The target is an FeS cluster biogenesis domain-containing protein from an Acidobacteriota bacterium.

Target sequence: MKIDLTPDAAEHLKRDLDGRILRIAFTTGCGGSGYRLASASEPLDGDRVIELDGVRVALDEMAASRLDGAVIIYDAEEDGYSLDHPDAVEAAWCG

Starting antibody Fv, numbered sequentially along VH and along VL: VH: EVQLVQSGAEVKKPGSSVKVSCKASGGTFSNSAISWVRQAPGQGLEWMGGIIGLNGAANYAQKFQGRVTITADESTSTAYMELSSLRSEDTAVYYCARGIHPSYFRPEIKVSWGQGTLVTVSS VL: NFMLTQPHSVSESPGKTVTISCTRSSGSIDPDDLYWYQQRPGSAPTTVIYRDGRRPSGVPDRFSGSIDSSSNSASLTISGLKTEDEADYYCQSVDFSTGYVVFGGGTKLTVL

Computed backbone of the complex, before any changes:
């Protein structure tokens, strides 16, 4: 299981997270499947935790099994972060 | 900063329909998650449904399934909520609210709210 | 589906501290998906706490949010109460099994 982080994303995430983790969760509700990205104080039980360029990333079991080869990218236009993955499932509505 | 401006107040008869608009300015409409939330007089907030600006994927609260239709027009950055078969208990202030779809992470998330649209249903 | 339960009203004197609870009825409360909104009379809600207890820019640091996993609840704490804090407060989360947004019933804060 390998996930990468662009140098741009690493630089900005360290600042924006301020010691918190980036948590990536897979959801199958809401009429489809997709990934949810959020900051968190700590991982949940069962999360796989990895460290990428000084950023801690926690993935739930489903995300960890599905995101081999994913890259976390920074989008300066949106001032935000997303996943770039060849097999990414398009987001469904999930409020 | 994103601003949401809604269409004006409406008075409707029972059995008719109402369509409320919500125009976003600022920000990027495609990454928006637009919710419709209503508030009857003296009552709390009630979620009706929402839509993703990018692909128009929508979901509706079970209570409103079959009566509500939520749409978006990316070219005008406008979301719409249409509620049919109106009843007196549909009298409420209707809000649109904009967040960021959860597939994006942003360090600060401020849900922006429209000013509200009063819909009065009376005979 | 779950409900978020808040007290109907709370009151406290200027300068004091108040805590508003938000208890989730089933499933574990998620600190990554808990929001607090302030709504003054006649106005749209505004965000005072988002995810993991964070404050948007412009919200005073006397507003704070926390999670208590053992009681499956969130709390909004307002210290140094001011008369301008008098408002209705709502917690909000998402039911990810359905995608539905869930609001608490709301709490009327009176500052006396």
């Amino acid at each position: 299981m390998k996930i990468d982080l662009t140098p741009d994303a690493a630089e900005h995430l360290k600042r924006d997270l301020d010691g918190r983790i980036l948590r990536i969760a897979f959801t199958t509700g809401c009429g489809g499947s997709g990934y949810r990205l959020a900051s968190a104080s700590e991982p949940l039980d069962g999360d796989r935790v990895i460290e990428l360029d000084g950023v801690r990333v926690a993935l739930d079991e489903m995300a960890a099994s599905r995101l081999d080869g994913a890259v976390i990218i920074y989008d300066a236009e949106e001032d935000g972060y997303s996943l770039d993955h060849p097999d990414a499932v398009e987001a469904a509505w999930c409020g | 900063e994103v601003q949401l401006v809604q269409s004006g107040a409406e008075v409707k008869k029972p059995g008719s329909s109402v369509k409320v608009s919500c125009k976003a300015s600022g920000g990027t409409f495609s990454n928006s998650a637009i919710s419709w939330v209503r508030q009857a007089p003296g009552q709390g907030l009630e979620w009706m449904g929402g839509i993703i600006g990018l692909n128009g994927a929508a979901n509706y609260a079970q209570k409103f399934q079959g009566r509500v239709t939520i749409t978006a027009d990316e070219s005008t950055s406008t979301a719409y909520m249409e509620l049919s078969s109106l009843r007196s208990e549909d009298t409420a202030v209707y809000y649109c609210a904009r967040g960021i779809h959860p597939s994006y992470f942003r360090p600060e998330i401020k849900v922006s709210w429209g000013q509200g649209t009063l819909v009065t249903v009376s005979s | 589906n779950f409900m978020l339960t808040q007290p109907h009203s709370v009151s406290e004197s200027p300068g004091k501290t108040v805590t508003i609870s938000c208890t989730r009825s089933s499933g574990s409360i998620d600190p990554d998906d808990l929001y607090w909104y302030q709504q003054r009379p006649g106005s749209a809600p505004t965000t005072v706490i988002y995810r993991d207890g964070r404050r948007p820019s412009g919200v005073p640091d006397r507003f704070s949010g926390s999670i208590d996993s053992s009681s499956n609840s969130a709390s909004l704490t307002i210290s140094g109460l001011k008369t301008e804090d008098e408002a209705d407060y709502y917690c909000q989360s998402v039911d990810f099994s359905t995608g539905y947004v869930v609001f608490g019933g709301g709490t009327k804060l009176t500052v006396l």

All structures and outcomes here come from computation, not from experiment.

Relative to the starting design, our first reference, would VH R106K + VL D33N be expected to raise or lower binding?

Result: Raise it, most likely, and by a lot. In CDR-H3, VH Arg106 hydrogen-bonds to the backbone of target Glu78. Lysine keeps that bond and adds a salt bridge to the same glutamate. VL Asp33 only grazes target Arg36, and its replacement makes no steady contact. Elsewhere, VH Thr28 gains a hydrogen bond to target Asp75. The new charge pair is a plausible cause, though the two edits are not separated. This mutant becomes the reference.

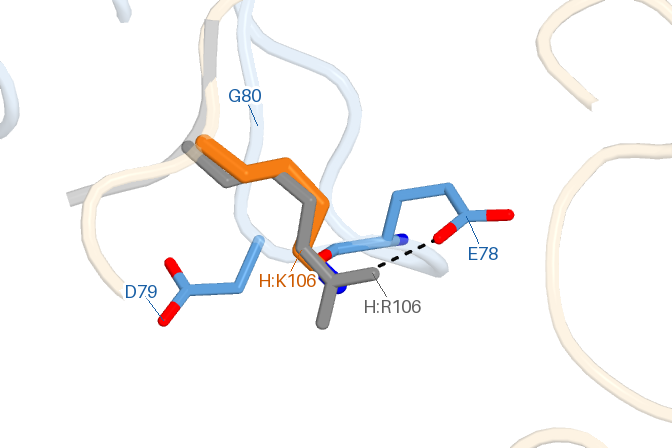
VH R106K beside target Glu78, Asp79 and Gly80, with the old side chain gray, the new one orange and target residues blue. In every panel, a dashed line is a polar contact in that particular model; the text counts only contacts that most of the models share.

What's the verdict on VH F105I?

Result: Unfavourable, with much weaker predicted binding. VH Phe105 in CDR-H3 nestles among target Leu13, Leu17, Leu22, Leu37, Ala38, Ser39 and Tyr81, and its backbone hydrogen-bonds to that of Tyr81. With isoleucine, no reliable complex emerges. Being hydrophobic is apparently not enough: a shorter, branched side chain probably cannot fill this pocket as a ring does.

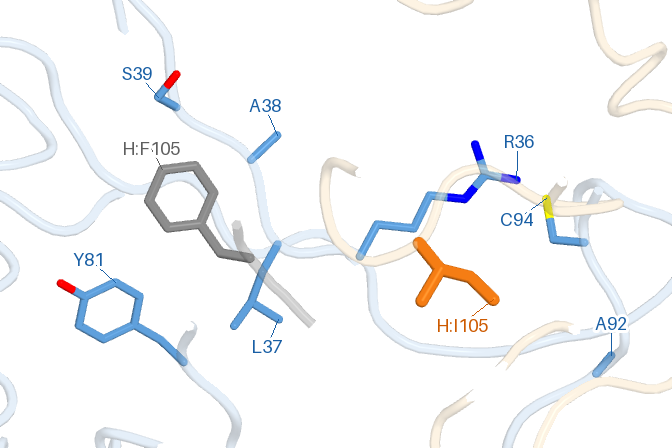
VH F105I laid onto the reference pose, near target Leu37, Ala38, Ser39 and Tyr81.

Is VH K106N a help, a hindrance, or neither for binding the target?

Result: A large predicted hindrance. Asparagine hydrogen-bonds to the backbone of target Glu78 and Asp79, but it is short and neutral, and lysine's salt bridge to Glu78 disappears. An extra backbone bond seems a poor trade for a positive charge beside this acidic stretch.

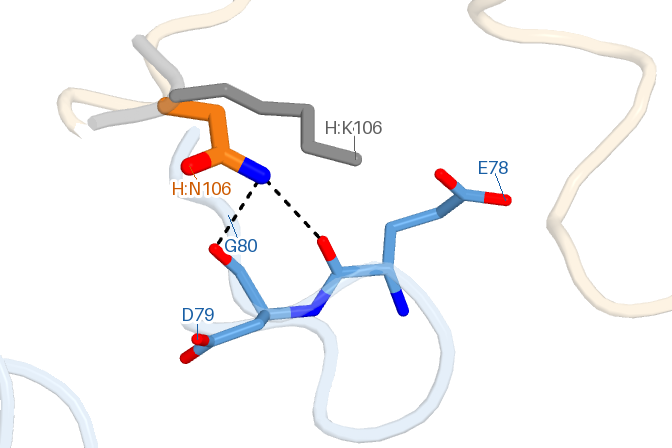
VH K106N with target Glu78, Asp79 and Gly80.

How does VH A33V + A58V + F105Y alter the way the binder recognises the target?

Result: Predicted recognition improves. VH Tyr105 keeps all of phenylalanine's pocket contacts and its backbone bond, with no new hydrogen bond to the target seen for the hydroxyl. VH Val33 rests against target Trp93 as alanine does, while VH position 58 loses a faint contact with that ring. These contacts don't reveal which edit helps. All three carry forward into the new reference.

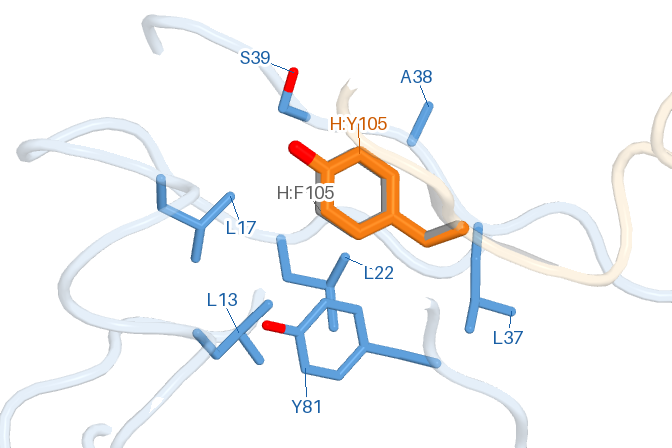
VH F105Y among target Leu13, Leu17, Leu22, Leu37 and Tyr81.

Would VH K106F be expected to raise or lower binding relative to the reference?

Result: Lower it, most likely. In this reference, VH Lys106 lies against target Glu78 and hydrogen-bonds to its backbone. Phenylalanine touches target Glu78 and Gly80, but its ring offers neither a hydrogen-bond donor nor a charge, which probably makes it a poor match for an acidic surface.

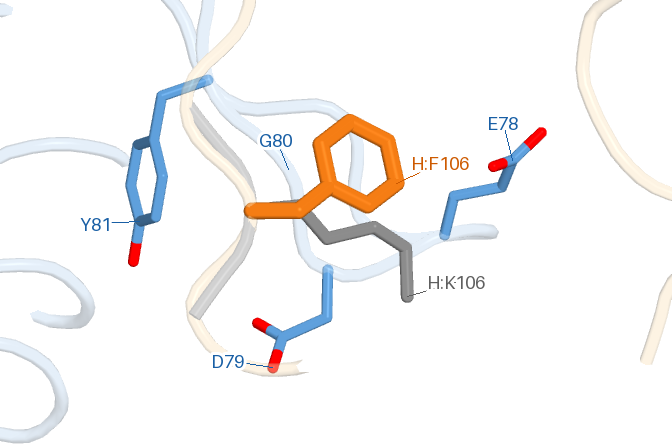
VH K106F beside target Glu78, Asp79, Gly80 and Tyr81.

What's the verdict on VH G27R + VL F96W?

Result: Unfavourable, with weaker modelled binding. In CDR-L3, VL Trp96 keeps phenylalanine's contacts with target Cys30 and Cys94 and also reaches Arg36. In CDR-H1, VH Gly27 hydrogen-bonds to target Glu77 through its own backbone, whereas arginine bonds to the glutamate's backbone. Next door, VH Thr28 loses its hold on target Asp75 and Glu78. A disturbed CDR-H1 may outweigh the added packing, though either edit could contribute.

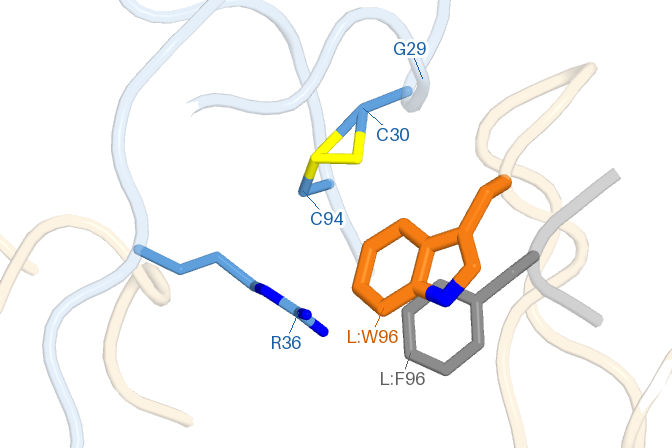
VL F96W with target Gly29, Cys30, Arg36 and Cys94.

Would you call VH T28N + R98N + Y105S a help, a hindrance, or neither?

Result: A major hindrance in the prediction. The mutant has no dependable bound structure, so only the old contacts offer clues. VH Thr28 hydrogen-bonds to target Asp75 and Glu78, VH Arg98 forms a salt bridge with that same Glu78, and VH Tyr105 fills the leucine-rich pocket. Serine would leave the pocket largely empty and VH Asn98 lacks the charge, so several supports probably fail together.

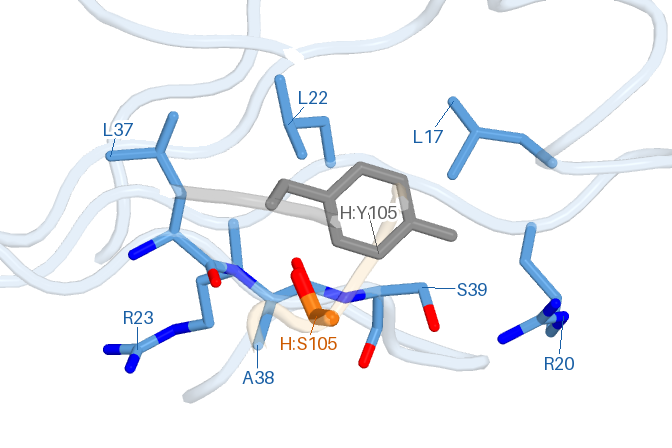
VH Y105S laid onto the reference pose, near target Leu17, Arg20, Leu22 and Leu37.

How does VH G27Y alter recognition of the target?

Result: Computed recognition worsens. The backbone hydrogen bond from VH Gly27 to target Glu77 goes, and tyrosine merely brushes target Glu78. Farther off, VL Gly99 loses its bond to target Trp93. Glycine allows backbone shapes that other residues resist, which could explain why the arginine and tyrosine mutants at this position both fall behind.

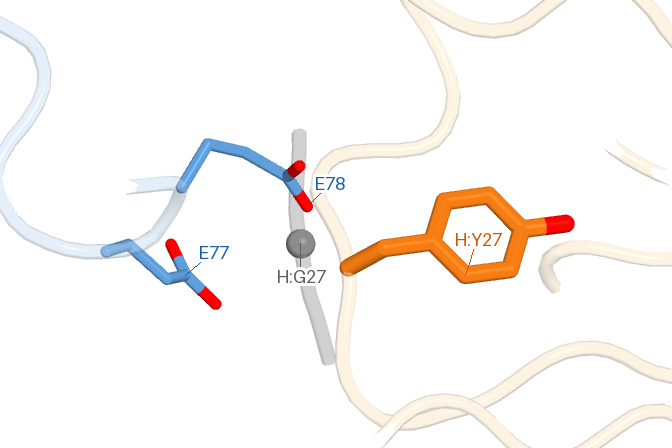
VH G27Y beside target Glu77 and Glu78.

Should we expect VH V33T + G50A + Y105R to raise or lower binding?

Result: Lower it sharply, most likely. In the reference, VH Val33 leans on target Trp93 and VH Gly50 sits at the ring's edge. The mutant cannot be placed on the target with confidence. Burying the charge of VH Arg105 among the target's leucines is the obvious suspect, although extra polarity and bulk near target Trp93 may also cost something.

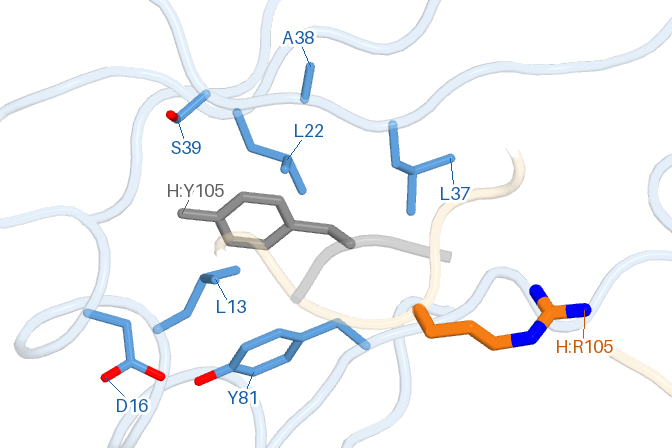
VH Y105R laid onto the reference pose, among target Leu13, Asp16, Leu22, Leu37 and Tyr81.

What's the verdict on VH I100P + Y105Q?

Result: Strongly unfavourable for predicted binding. Again the model finds no convincing arrangement. VH Ile100 hardly meets target Glu78, but proline there could bend CDR-H3 out of shape. Glutamine, meanwhile, offers the hydrophobic pocket a polar amide in place of a ring. The two effects cannot be told apart.

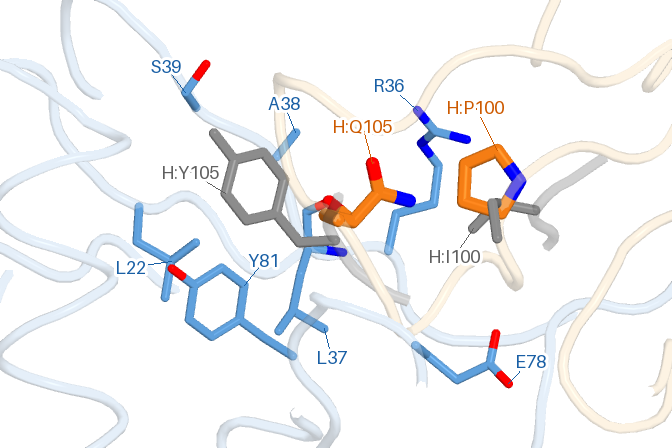
VH Y105Q and I100P with target Leu22, Arg36, Leu37, Glu78 and Tyr81.

Is VH N55G + VH P107N + VL R54L a help, a hindrance, or neither?

Result: Neither, really, as predicted binding stays about the same. VH Asn107 keeps proline's contact with target Asp16 and adds a hydrogen bond to target Arg20, while VL Leu54 removes a positive charge near that arginine. However, VH Gly55 gives up asparagine's bond to the backbone of target Ala91. Gains and losses may cancel, and the reference stays.

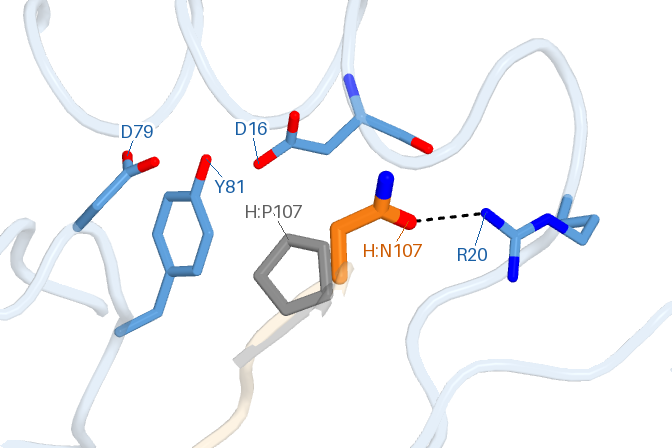
VH P107N with target Asp16, Arg20, Asp79 and Tyr81.

How does VH V33A change the way the binder recognises the target?

Result: Modelled recognition improves. Alanine, the starting residue, still sits against target Trp93. VH Asn55 gains a hydrogen bond to the backbone of target Val89, and VL Gly99 gains one to that of target Gly95. The smaller side chain may let this end of the target settle more snugly. It also suggests that the earlier triple mutant owes its gain to VH A58V, VH F105Y or both. This mutant becomes the reference.

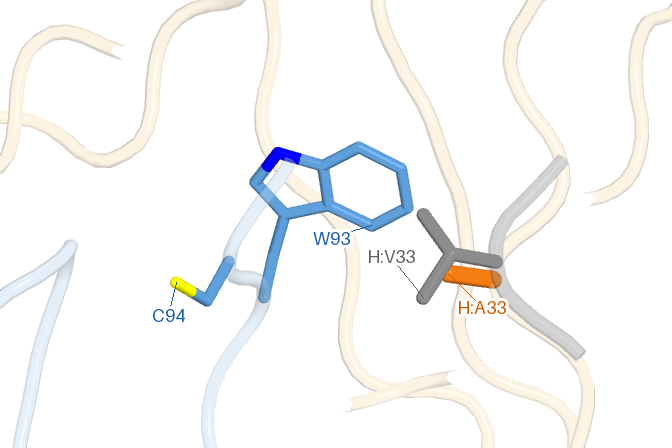
VH V33A beside target Trp93 and Cys94.

Would VH I34L + VH Y105F + VL F96Y be expected to raise or lower binding?

Result: Neither; it would likely leave binding about unchanged. VH Phe105 makes the same pocket contacts as tyrosine, and VH position 34 stays at the fringe of target Trp93. VL Tyr96 keeps its hold on target Cys30 and adds a hydrogen bond to Thr27 and contact with Gly29, without a net benefit to the mutant. Either ring appears to suit the pocket. The reference is kept.

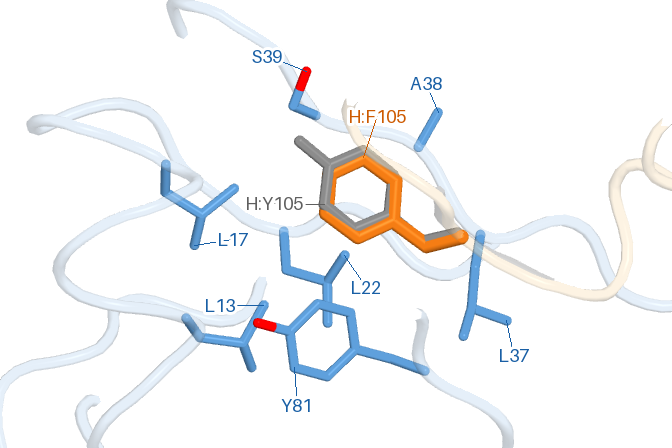
VH Y105F among target Leu13, Leu17, Leu22, Leu37 and Tyr81.

What's the verdict on VH T28I + K106R?

Result: Unfavourable, with far weaker computed binding. VH Ile28 keeps the backbone bond to target Glu78, but puts hydrocarbon against target Asp75 where threonine offers a hydrogen bond. VH Arg106 still bonds to the backbone of target Glu78, yet loses lysine's packing there. This fits the first mutant's hint that lysine suits the site better than arginine, though neither comparison isolates that swap.

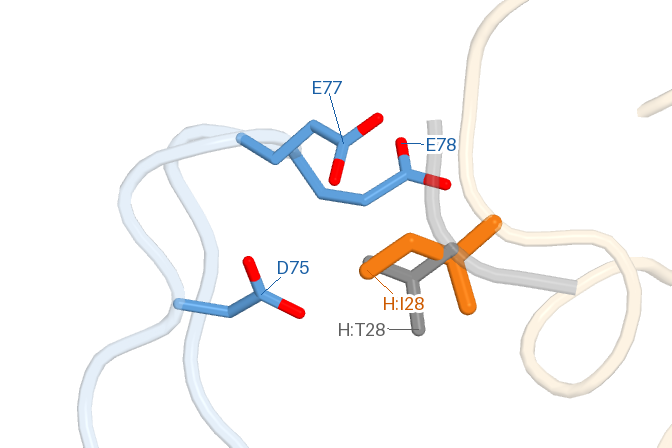
VH T28I with target Asp75, Glu77 and Glu78.

Does VH G26E + VH I51D + VL G99N count as a help, a hindrance, or neither?

Result: A severe predicted hindrance. The backbone of VL Gly99 hydrogen-bonds to target Trp93 and Gly95; asparagine loses both bonds and only skims target Thr27. The binder shifts, and VH Thr28 and Ala33 lose their contacts. VH positions 26 and 51 go from marginal contact to nothing steady, but the new acids could still matter: one is near target Glu77, and the other replaces an isoleucine that probably supports CDR-H2.

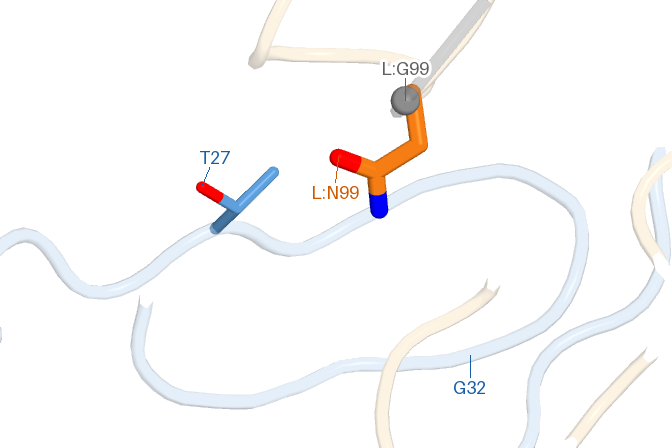
VL G99N near target Thr27 and Gly32, with the reference binder laid onto the mutant's pose.

How does VH G50F + R98Q + P107K affect recognition?

Result: Predicted recognition worsens greatly. VH Gln98 loses arginine's salt bridge to target Glu78. VH Phe50 presses on target Trp93, which glycine scarcely reaches, but the binder moves and VH Ala33 loses that ring, suggesting crowding. VH Lys107 touches target Asp16 as proline does, without forming the salt bridge their charges would allow.

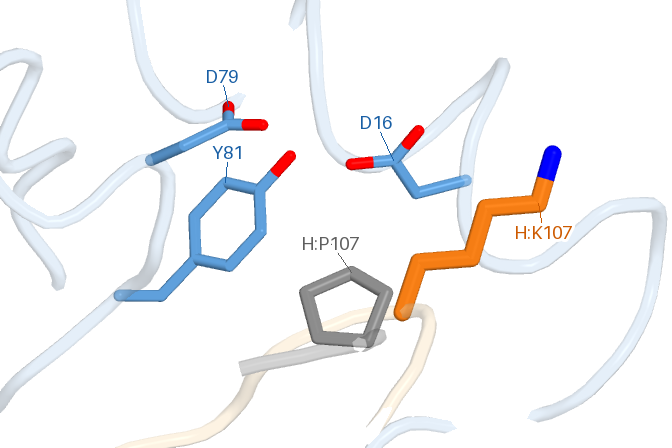
VH P107K beside target Asp16, Asp79 and Tyr81.

Relative to the reference, is VH G27Y + N31H + I100Y expected to raise or lower binding?

Result: Lower it, most likely, and by a wide margin. VH Gly27 bonds to target Glu77, while VH Asn31 and Ile100 lightly touch the same acidic patch. No trustworthy structure emerges for the mutant. The edit at VH position 27 is already unfavourable alone, and two more rings may overcrowd the area.

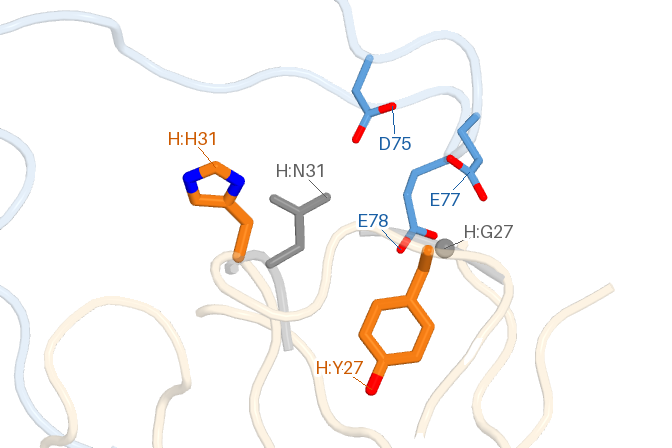
VH N31H and G27Y laid onto the reference pose, near target Asp75, Glu77 and Glu78.

What's the verdict on VH N31R + Y105F?

Result: Unfavourable, with much weaker binding expected. VH Arg31 turns asparagine's glancing contacts into packing against target Asp75 and Glu78, with a salt bridge to Asp75, and VH Phe105 keeps the pocket contacts. However, VH Leu54 and Asn55 let go of target Val89, and VH Lys106 loses its packing against target Glu78. Since phenylalanine is tolerated in other designs, arginine is the likelier cause, though the contacts don't fully explain so large a drop.

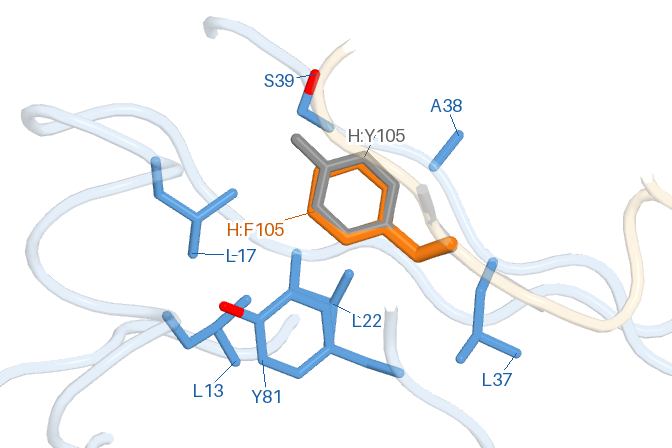
VH Y105F with target Leu13, Leu17, Leu22, Leu37 and Tyr81.

The best-ranked design overall is the reference reached with VH V33A. It differs from the start by VH A58V + VH F105Y + VH R106K + VL D33N and is predicted to bind far better, with a confidently modelled interface.

Final sequence: VH: EVQLVQSGAEVKKPGSSVKVSCKASGGTFSNSAISWVRQAPGQGLEWMGGIIGLNGAVNYAQKFQGRVTITADESTSTAYMELSSLRSEDTAVYYCARGIHPSYYKPEIKVSWGQGTLVTVSS VL: NFMLTQPHSVSESPGKTVTISCTRSSGSIDPDNLYWYQQRPGSAPTTVIYRDGRRPSGVPDRFSGSIDSSSNSASLTISGLKTEDEADYYCQSVDFSTGYVVFGGGTKLTVL

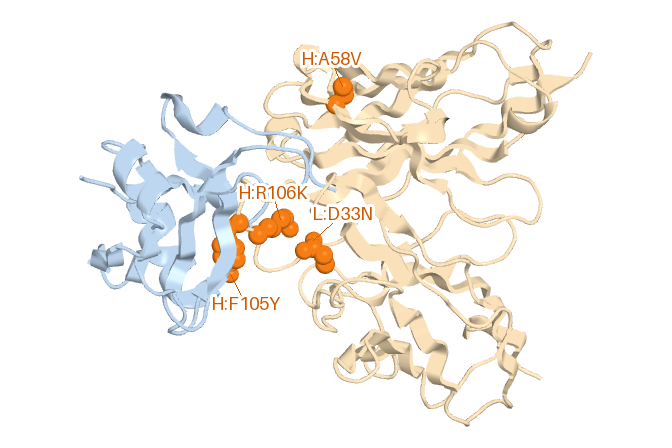
The whole final complex, with the target pale blue, the binder pale orange and side chains that differ from the start as orange spheres.

So what does this target want from a binder? Above all, the predictions favour an aromatic ring, tyrosine or phenylalanine, at VH position 105, in the pocket lined by the target's leucines and Tyr81. Isoleucine alone is enough to lose a reliable complex, and the mutants carrying serine, arginine or glutamine there fare similarly.

At the acidic patch of target Asp75, Glu77 and Glu78, they favour well-placed hydrogen bonds and positive charges: VH Gly27 for its backbone, VH Thr28 for its hydroxyl, and VH Arg98 and Lys106 for their long, basic side chains. More charge is not automatically better, since mutants with arginine at VH position 27 or 31 rank lower.

Around target Trp93, they favour leaving room. Small residues at VH Ala33, VH Gly50 and VL Gly99 appear to let the ring lie against VH Trp47, Ile52 and Asn59 while the neighbouring target backbone makes hydrogen bonds, although only VH position 33 is tested alone. The predictions argue against adding bulk here or beside the acidic patch, and against trading an established contact for a new one.